User: The target is FCH and double SH3 domains 1.

Target sequence: MQPPPRKVKPAQEVKLRFLEQLSILQTRQQREADLLEDIRSYSKQRAAIEREYGQALQKLAGPFLKREGHRSSEMDNRTVFGAWRCLLDATVAGGQTRLQASDRYRDLAGGTGRSAKEQVLRKGTENLQRAQAEVLQSVRELSRSRKLYGQRERVWALAQEKAADVQARLNRSDHGIFHSRTSLQKLSTKLSAQSAQYSQQLQAARNEYLLNLVATNAHLDHYYQEELPALLKASLNPDPVPQQGGRGGPSPAS

Starting minibinder: MIRFDDDPSFTLFIDENSNSADELERLFKRRYLFRNDRRPEIAFATLRRLIRRYGNDDDDDALREVLKRIARYYLKRFPGDEKIRRYLKRFLR

The two are predicted to dock like this:
């Protein structure tokens, strides 16, 4: 049972599918670019927050450490003064940790790999468009050879009908009509030669159509099995982004 | 995914009383070996499909010999892929 005829020409159907595939790829590329910009903006703002917090902690502890100036370490560890000095020292150390986190977030915001990745994706998109154009050209060649085959089939069929008609008339010719029979014999020979010529042209067109059909399927297989997956794999494998995780939201009571 | 079906009733025909074998070989070379200069893999994929369809049928020696000539030319033109070379050399035996 044959499937129903297509309502859209095969070259148009392939072109529409290719445009959809390209649109999906471009949308993914845009969403990745938007994500990278969000990461840059977040990291820049987070670095500023961590810097302010770290600087504020050190500024807070400074005057109190100055008043403790000549620290006596041997007696004070078990007194309220020792506990106080530990709190001040921890406050300064916490501030330094915040400043280190600020530097790492600033480095993340620098985004040093973005231009190289954009270059790879642009080249991949160009390569995909080139591959799509080659498949479309093959489909157009297939369509042209199908039309030529159909035209040659119609020309051959008419020539066959004419030759069969003249041969049938020749088989029914009356006795004694030499001129009429001789004329029919000459016409039959001419039509048979034309039919043979058209048969050879039909076979050549049929072979070209079949070769183009096989080649177009090879183009489609290569596109779907090799070229499209290779680009999708490159799109889904971004460079790792260095991660400086703060420990959850810091508690200000510390 | 769009595919164009192979038509199993649609047979390549080589007329033994003409140059149709040479004409098919010339057409393949011009369309898929010379004009597709960046695509030896497409040329092989097309040739492999023809060999699978027609290369094992002993009923058409002329077509099988045309495919063997095309395969020899492919190997001369694109010698690099060992897997393709093994496949085509097996067909040529």

All structures and binding outcomes here are computed predictions, not measurements.

The first step changes binder isoleucine 2 to leucine, leucine 12 to alanine, phenylalanine 13 to leucine and alanine 45 to lysine. The original residues respectively touch target Val14 and Arg17, Asn207 and Leu210, Gln203 and Asn207, and, faintly, Ala218. Does the binder attach better?

Model: No, it is predicted to attach about as before, so the starting design stays. Leu2 keeps the same partners, while Ala12 and Leu13 only graze the target. Lys45 hydrogen-bonds to target His222 and forms a salt bridge with Glu226, so gains may offset losses.

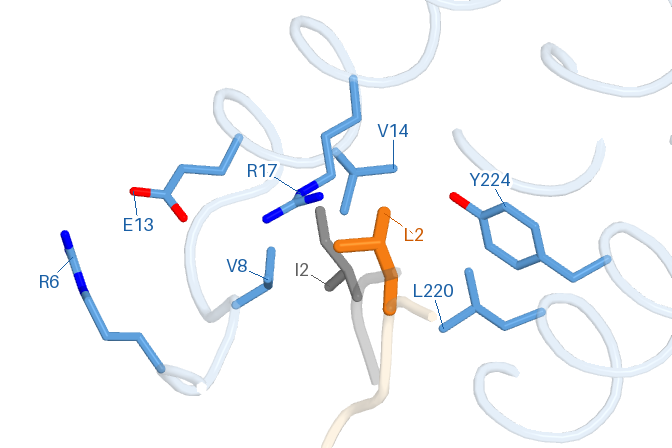
Isoleucine 2 to leucine near target Val14 and Arg17, with the old side chain gray, the new one orange and target residues blue. Here and below, any dashes link polar atoms that lie close in one sampled model; the text follows the consensus of the predictions, so the two can differ.

User: Next, binder arginine 3 goes to asparagine, phenylalanine 10 to tryptophan, phenylalanine 28 to proline and arginine 39 to tyrosine. The arginines pair with target Asp221, Glu134 and Glu227, and the rings meet residues including Leu210 and Leu211. Is binding kept, gained or lost?

Model: It is likely to be lost, by a large margin, and the changes are dropped. No reliable binding position emerges. Removing salt bridges and putting proline in a helix could both contribute.

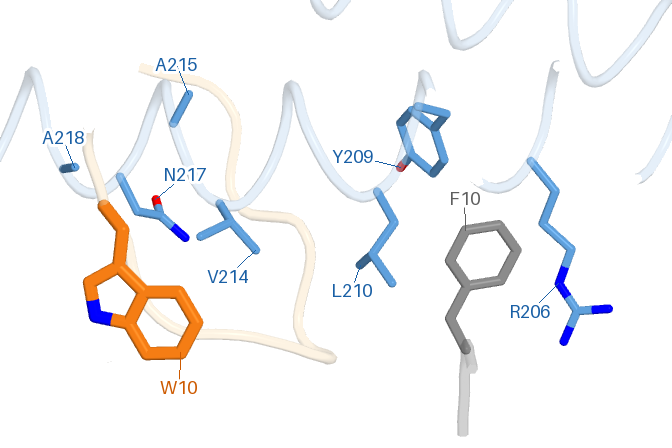
Phenylalanine 10 to tryptophan, overlaid on the earlier design's pose, near target Arg206, Tyr209 and Leu210.

User: How does recognition respond to changing binder leucine 12 to methionine, leucine 27 and phenylalanine 28 to aspartate, and glutamate 41 to glutamine? In order, they contact target Asn207 and Leu210, Glu208, Leu211 and His222.

Model: Predicted recognition worsens greatly, so the starting design remains. The binder cannot be placed with confidence. Aspartates plausibly suit neither the target's acidic Glu208 nor its oily Leu211, though their effect is not isolated.

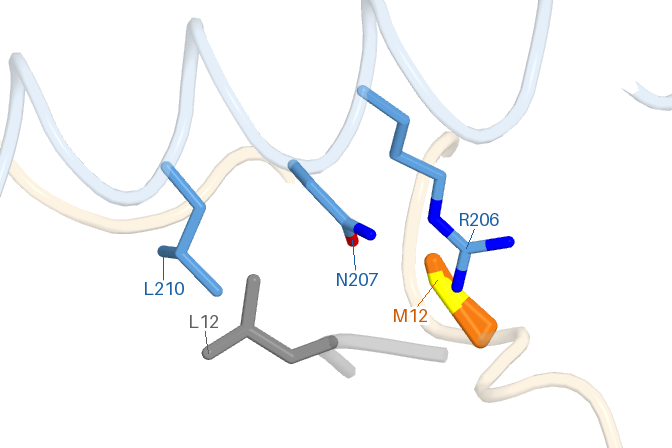
Leucine 12 to methionine, overlaid on the earlier design's pose, near target Asn207 and Leu210.

User: Binder Ile42, in the second helix, rests against target His219 and His222. Does isoleucine 42 to leucine give a stronger binder, a weaker one or no change?

Model: A stronger binder is predicted, and this becomes the best design so far. Leu42 keeps both histidines and reaches target Glu134. Binder Tyr32 gains packing and a hydrogen bond with target His219, while binder Thr46 leaves target Val214. Branching farther from the backbone probably improves the fit, and leucine generally suits helices.

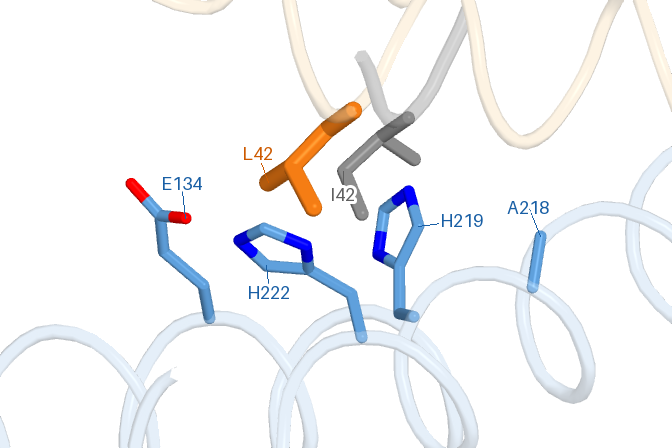
Isoleucine 42 to leucine beside target Glu134, His219 and His222.

User: With Leu42 carried forward, does the binder attach better after serine 9 to alanine? This loop serine only brushes target Arg206.

Model: No, modelled attachment is about the same, and serine stays. Ala9 makes no lasting contact, suggesting a peripheral position. Binder Leu12 and Phe13 lose contacts with target Asn207 at no evident cost.

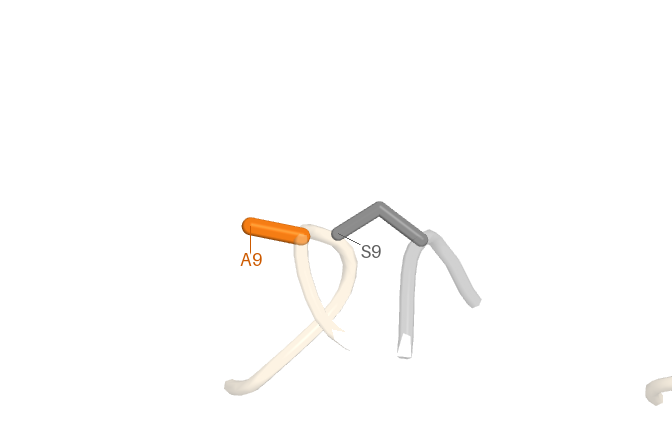
Serine 9 to alanine, with no target residue near enough to show.

User: Now binder leucine 24 goes to phenylalanine, arginine 31 to isoleucine, leucine 42 to methionine and arginine 49 to histidine. Leu24 touches target Leu211, and Leu42 the histidines and Glu134. Arg31 bonds with target Ser138, Asn212 and Glu141, and Arg49 with Asp221. Should this keep, gain or lose binding?

Model: It is expected to lose binding and is set aside. Phe24 and Ile31 touch target Leu211, Met42 keeps the histidines, and His49 retains only target Val214. Both arginine salt bridges vanish, a plausible but unisolated cause.

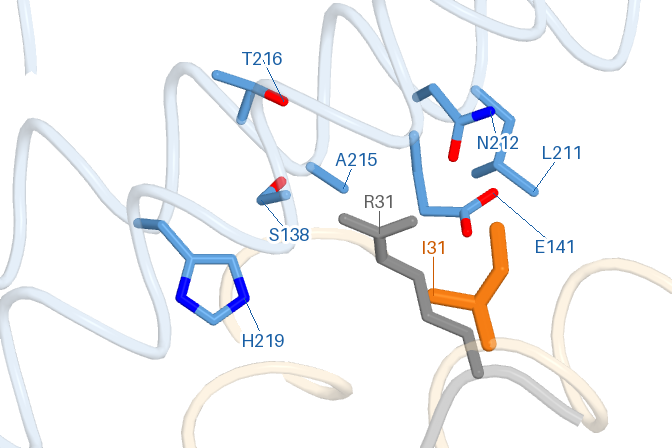
Arginine 31 to isoleucine near target Ser138, Glu141, Leu211 and Asn212.

User: Another step combines binder phenylalanine 13 to histidine, arginine 31 to isoleucine, glutamate 41 to proline and alanine 45 to glycine. Besides Arg31's polar network, the old residues contact target Gln203, Asn207, His222 and Ala218. How does recognition alter?

Model: It worsens sharply in the prediction, and nothing is kept. His13 preserves the old contacts, but Ile31 again loses the polar bonds, and Pro41 and Gly45 scarcely reach the target. Proline and glycine may also unsettle the second helix.

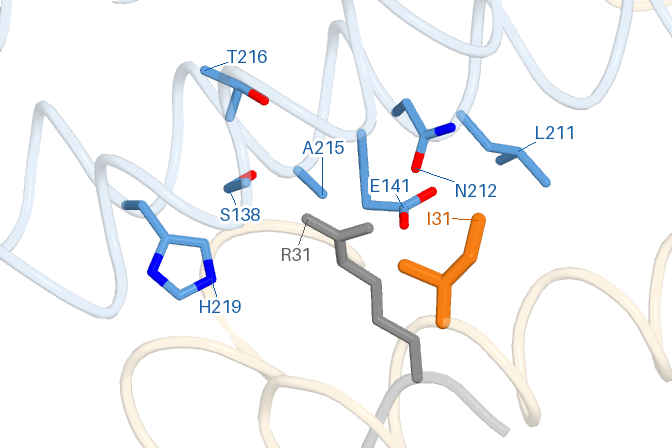
Arginine 31 to isoleucine, with target Glu141, Leu211 and Ala215.

User: Binder Thr11 hydrogen-bonds through its backbone to target Arg206. Where does threonine 11 to glutamate fall: stronger, weaker or no change?

Model: No change is predicted, so threonine stays. Glu11 merely skims target Arg206, without a salt bridge. A nearby opposite charge does not guarantee pairing.

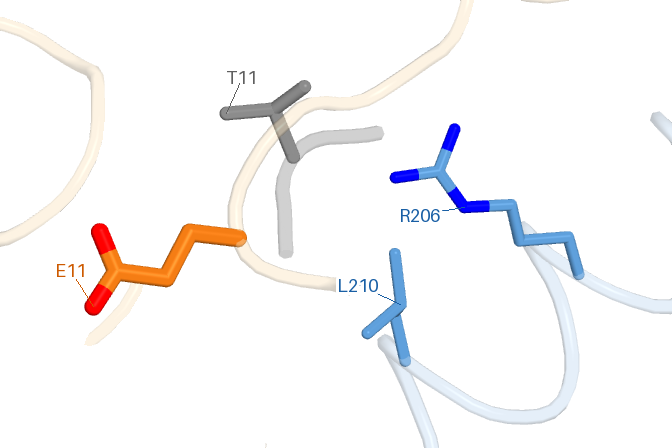
Threonine 11 to glutamate near target Arg206 and Leu210.

User: Consider binder methionine 1 to arginine, arginine 3 to lysine, phenylalanine 4 to leucine and aspartate 15 to asparagine. Met1 touches target Tyr224, Arg3 pairs with Asp221, and Asp15 grazes Gln203. Phe4 nestles among target Pro10, Val14, Val139, Leu142, Thr216 and Leu220, its backbone bonding to Asn217. Is attachment better?

Model: No, the variant is predicted to attach less well and is dropped. Arg1 still meets target Tyr224, but Lys3 and Asn15 have no stable partners, and Leu4 retains only target Thr216 and Leu220. An underfilled hydrophobic pocket and the lost salt bridge may both matter.

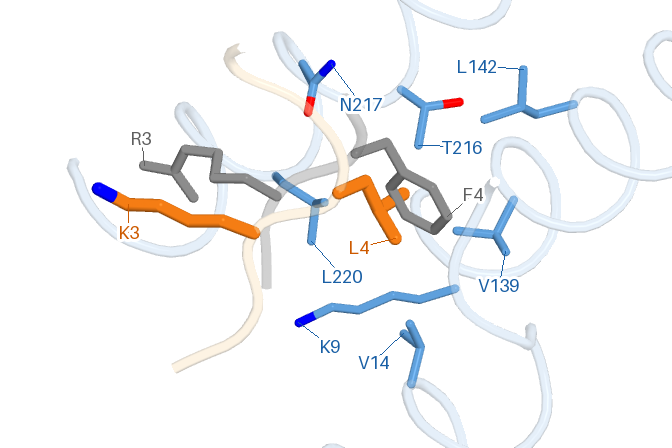
Phenylalanine 4 to leucine and arginine 3 to lysine, with target Val14, Leu142, Thr216 and Leu220.

User: Does methionine 1 to tryptophan, where the binder meets target Tyr224, keep, gain or lose binding?

Model: It is expected to keep it, and methionine stays. Trp1 adds target Gln225 to that contact, but extra surface at a probably mobile chain end seems to offer little.

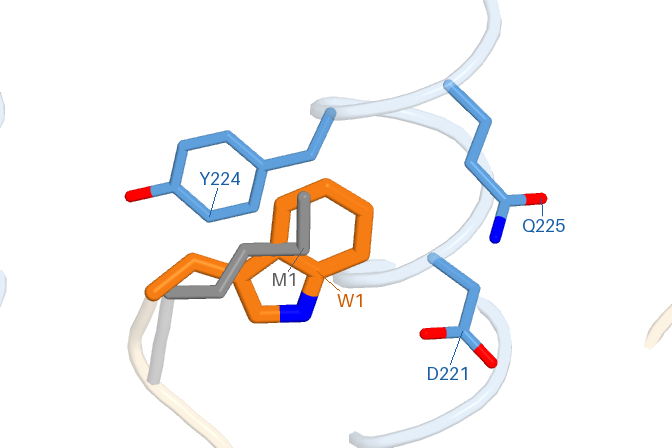
Methionine 1 to tryptophan near target Tyr224 and Gln225.

User: Binder Leu27, in the first helix, lies against target Glu208. What does leucine 27 to phenylalanine do to recognition?

Model: Computed recognition is essentially unchanged, and leucine stays. The ring contacts target Leu211 and Asn212 instead, perhaps an even trade.

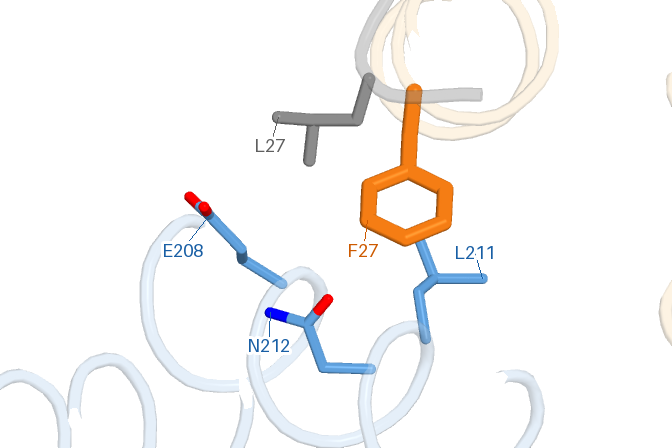
Leucine 27 to phenylalanine beside target Glu208, Leu211 and Asn212.

User: Is the binder stronger, weaker or unchanged with phenylalanine 4 to valine alone, in the target pocket that includes Val14 and Leu142?

Model: It is predicted to be weaker, so phenylalanine stays. Val4 touches target Leu142, Thr216 and Leu220 but loses Pro10, Val14, Val139 and the backbone bond to Asn217. Valine appears too small to span the pocket, consistent with leucine's reduced contacts there.

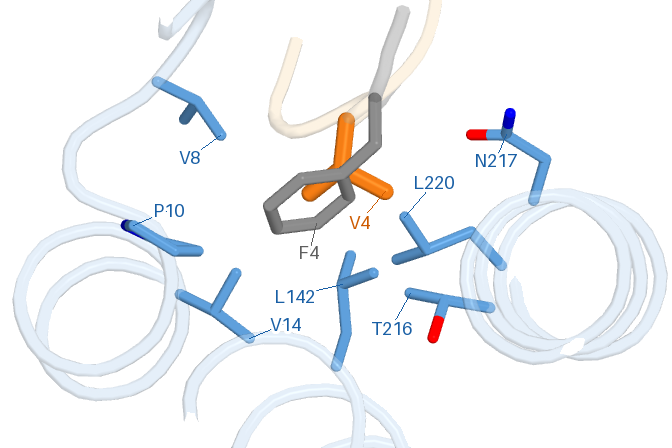
Phenylalanine 4 to valine among target Pro10, Val14, Leu142 and Leu220.

User: Take binder isoleucine 2 to leucine, phenylalanine 13 and isoleucine 14 to valine, and leucine 50 to lysine. Ile2 touches target Glu13, Val14 and Arg17, Phe13 meets Gln203 and Asn207, Ile14 brushes Asn207, and Leu50 covers Val214. Does it attach better?

Model: No, predicted attachment is far poorer, and the changes are discarded. There is no dependable arrangement to read contacts from. Lysine's charge beside the target's hydrophobic Val214 is one possible cause.

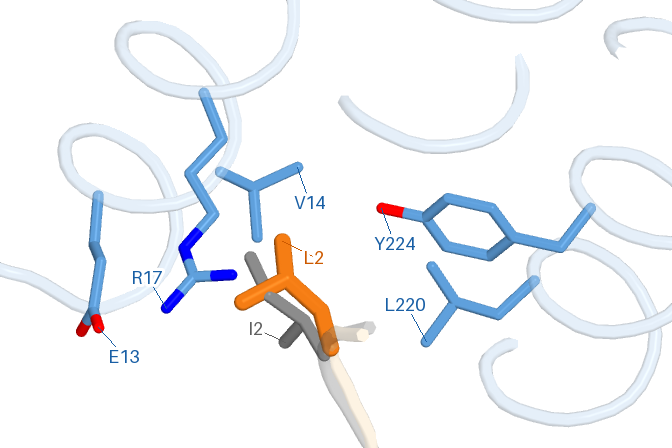
Isoleucine 2 to leucine near target Glu13, Val14 and Arg17.

User: Now binder phenylalanine 13 goes to leucine, glutamate 23 to histidine, leucine 24 to valine and leucine 27 to tyrosine. Phe13 contacts target Gln203 and Asn207, Glu23 has no regular partner, and the leucines touch target Leu211 and Glu208. Is binding kept, gained or lost?

Model: A gain is expected, making this the best design so far. Leu13 makes backbone hydrogen bonds to target Gln203 and Asn207 and touches Arg206. His23 lies against target Ala204 and Asn207 and hydrogen-bonds to Glu208. Val24 keeps target Leu211, while Tyr27 spans Glu208, Leu211 and Asn212, hydrogen-bonding to the last. Binder Arg30 also gains a salt bridge to target Glu208. Replacing a negative charge near that glutamate and adding hydrogen bonds probably helps, though no single change can be credited.

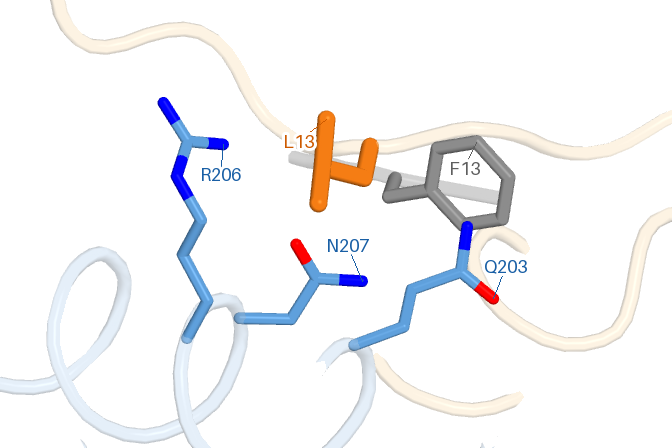
Phenylalanine 13 to leucine beside target Gln203, Arg206 and Asn207.

User: Which design is best overall, and what does this target want?

Model: That design, carrying Leu13, His23, Val24, Tyr27 and Leu42, is predicted to bind far better than the start, with a confidently modelled interface.

Final sequence: MIRFDDDPSFTLLIDENSNSADHVERYFKRRYLFRNDRRPELAFATLRRLIRRYGNDDDDDALREVLKRIARYYLKRFPGDEKIRRYLKRFLR

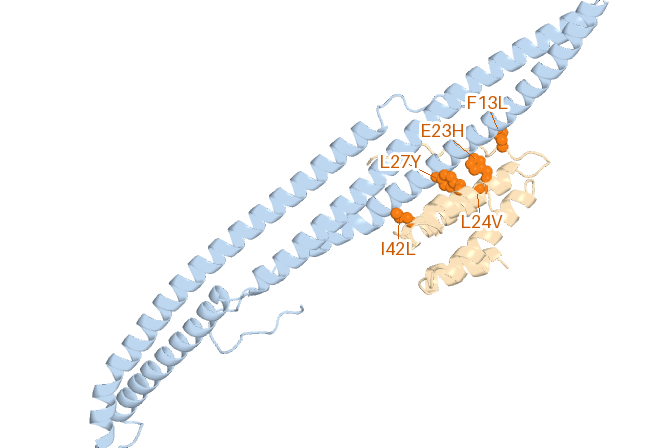
The final complex, with the target pale blue, the binder pale orange and side chains that differ from the start as orange spheres.

The clearest predicted preferences are a large hydrophobic ring, phenylalanine, at binder position 4 and leucine at 42, against target His219 and His222. On evidence from grouped changes, the predictions also favor arginines at 31 and 49 facing target Glu141 and Asp221, hydrogen-bonding rings at 23 and 27 beside target Glu208 and Asn212, and nonpolar residues over target Leu211 and Val214. Binder positions 1, 9 and 11 tolerate the single changes tried, without benefit.

The predictions disfavor shrinking Phe4 and, less certainly, removing those arginines, placing charges against the hydrophobic patches, or putting proline or glycine into the interface helices.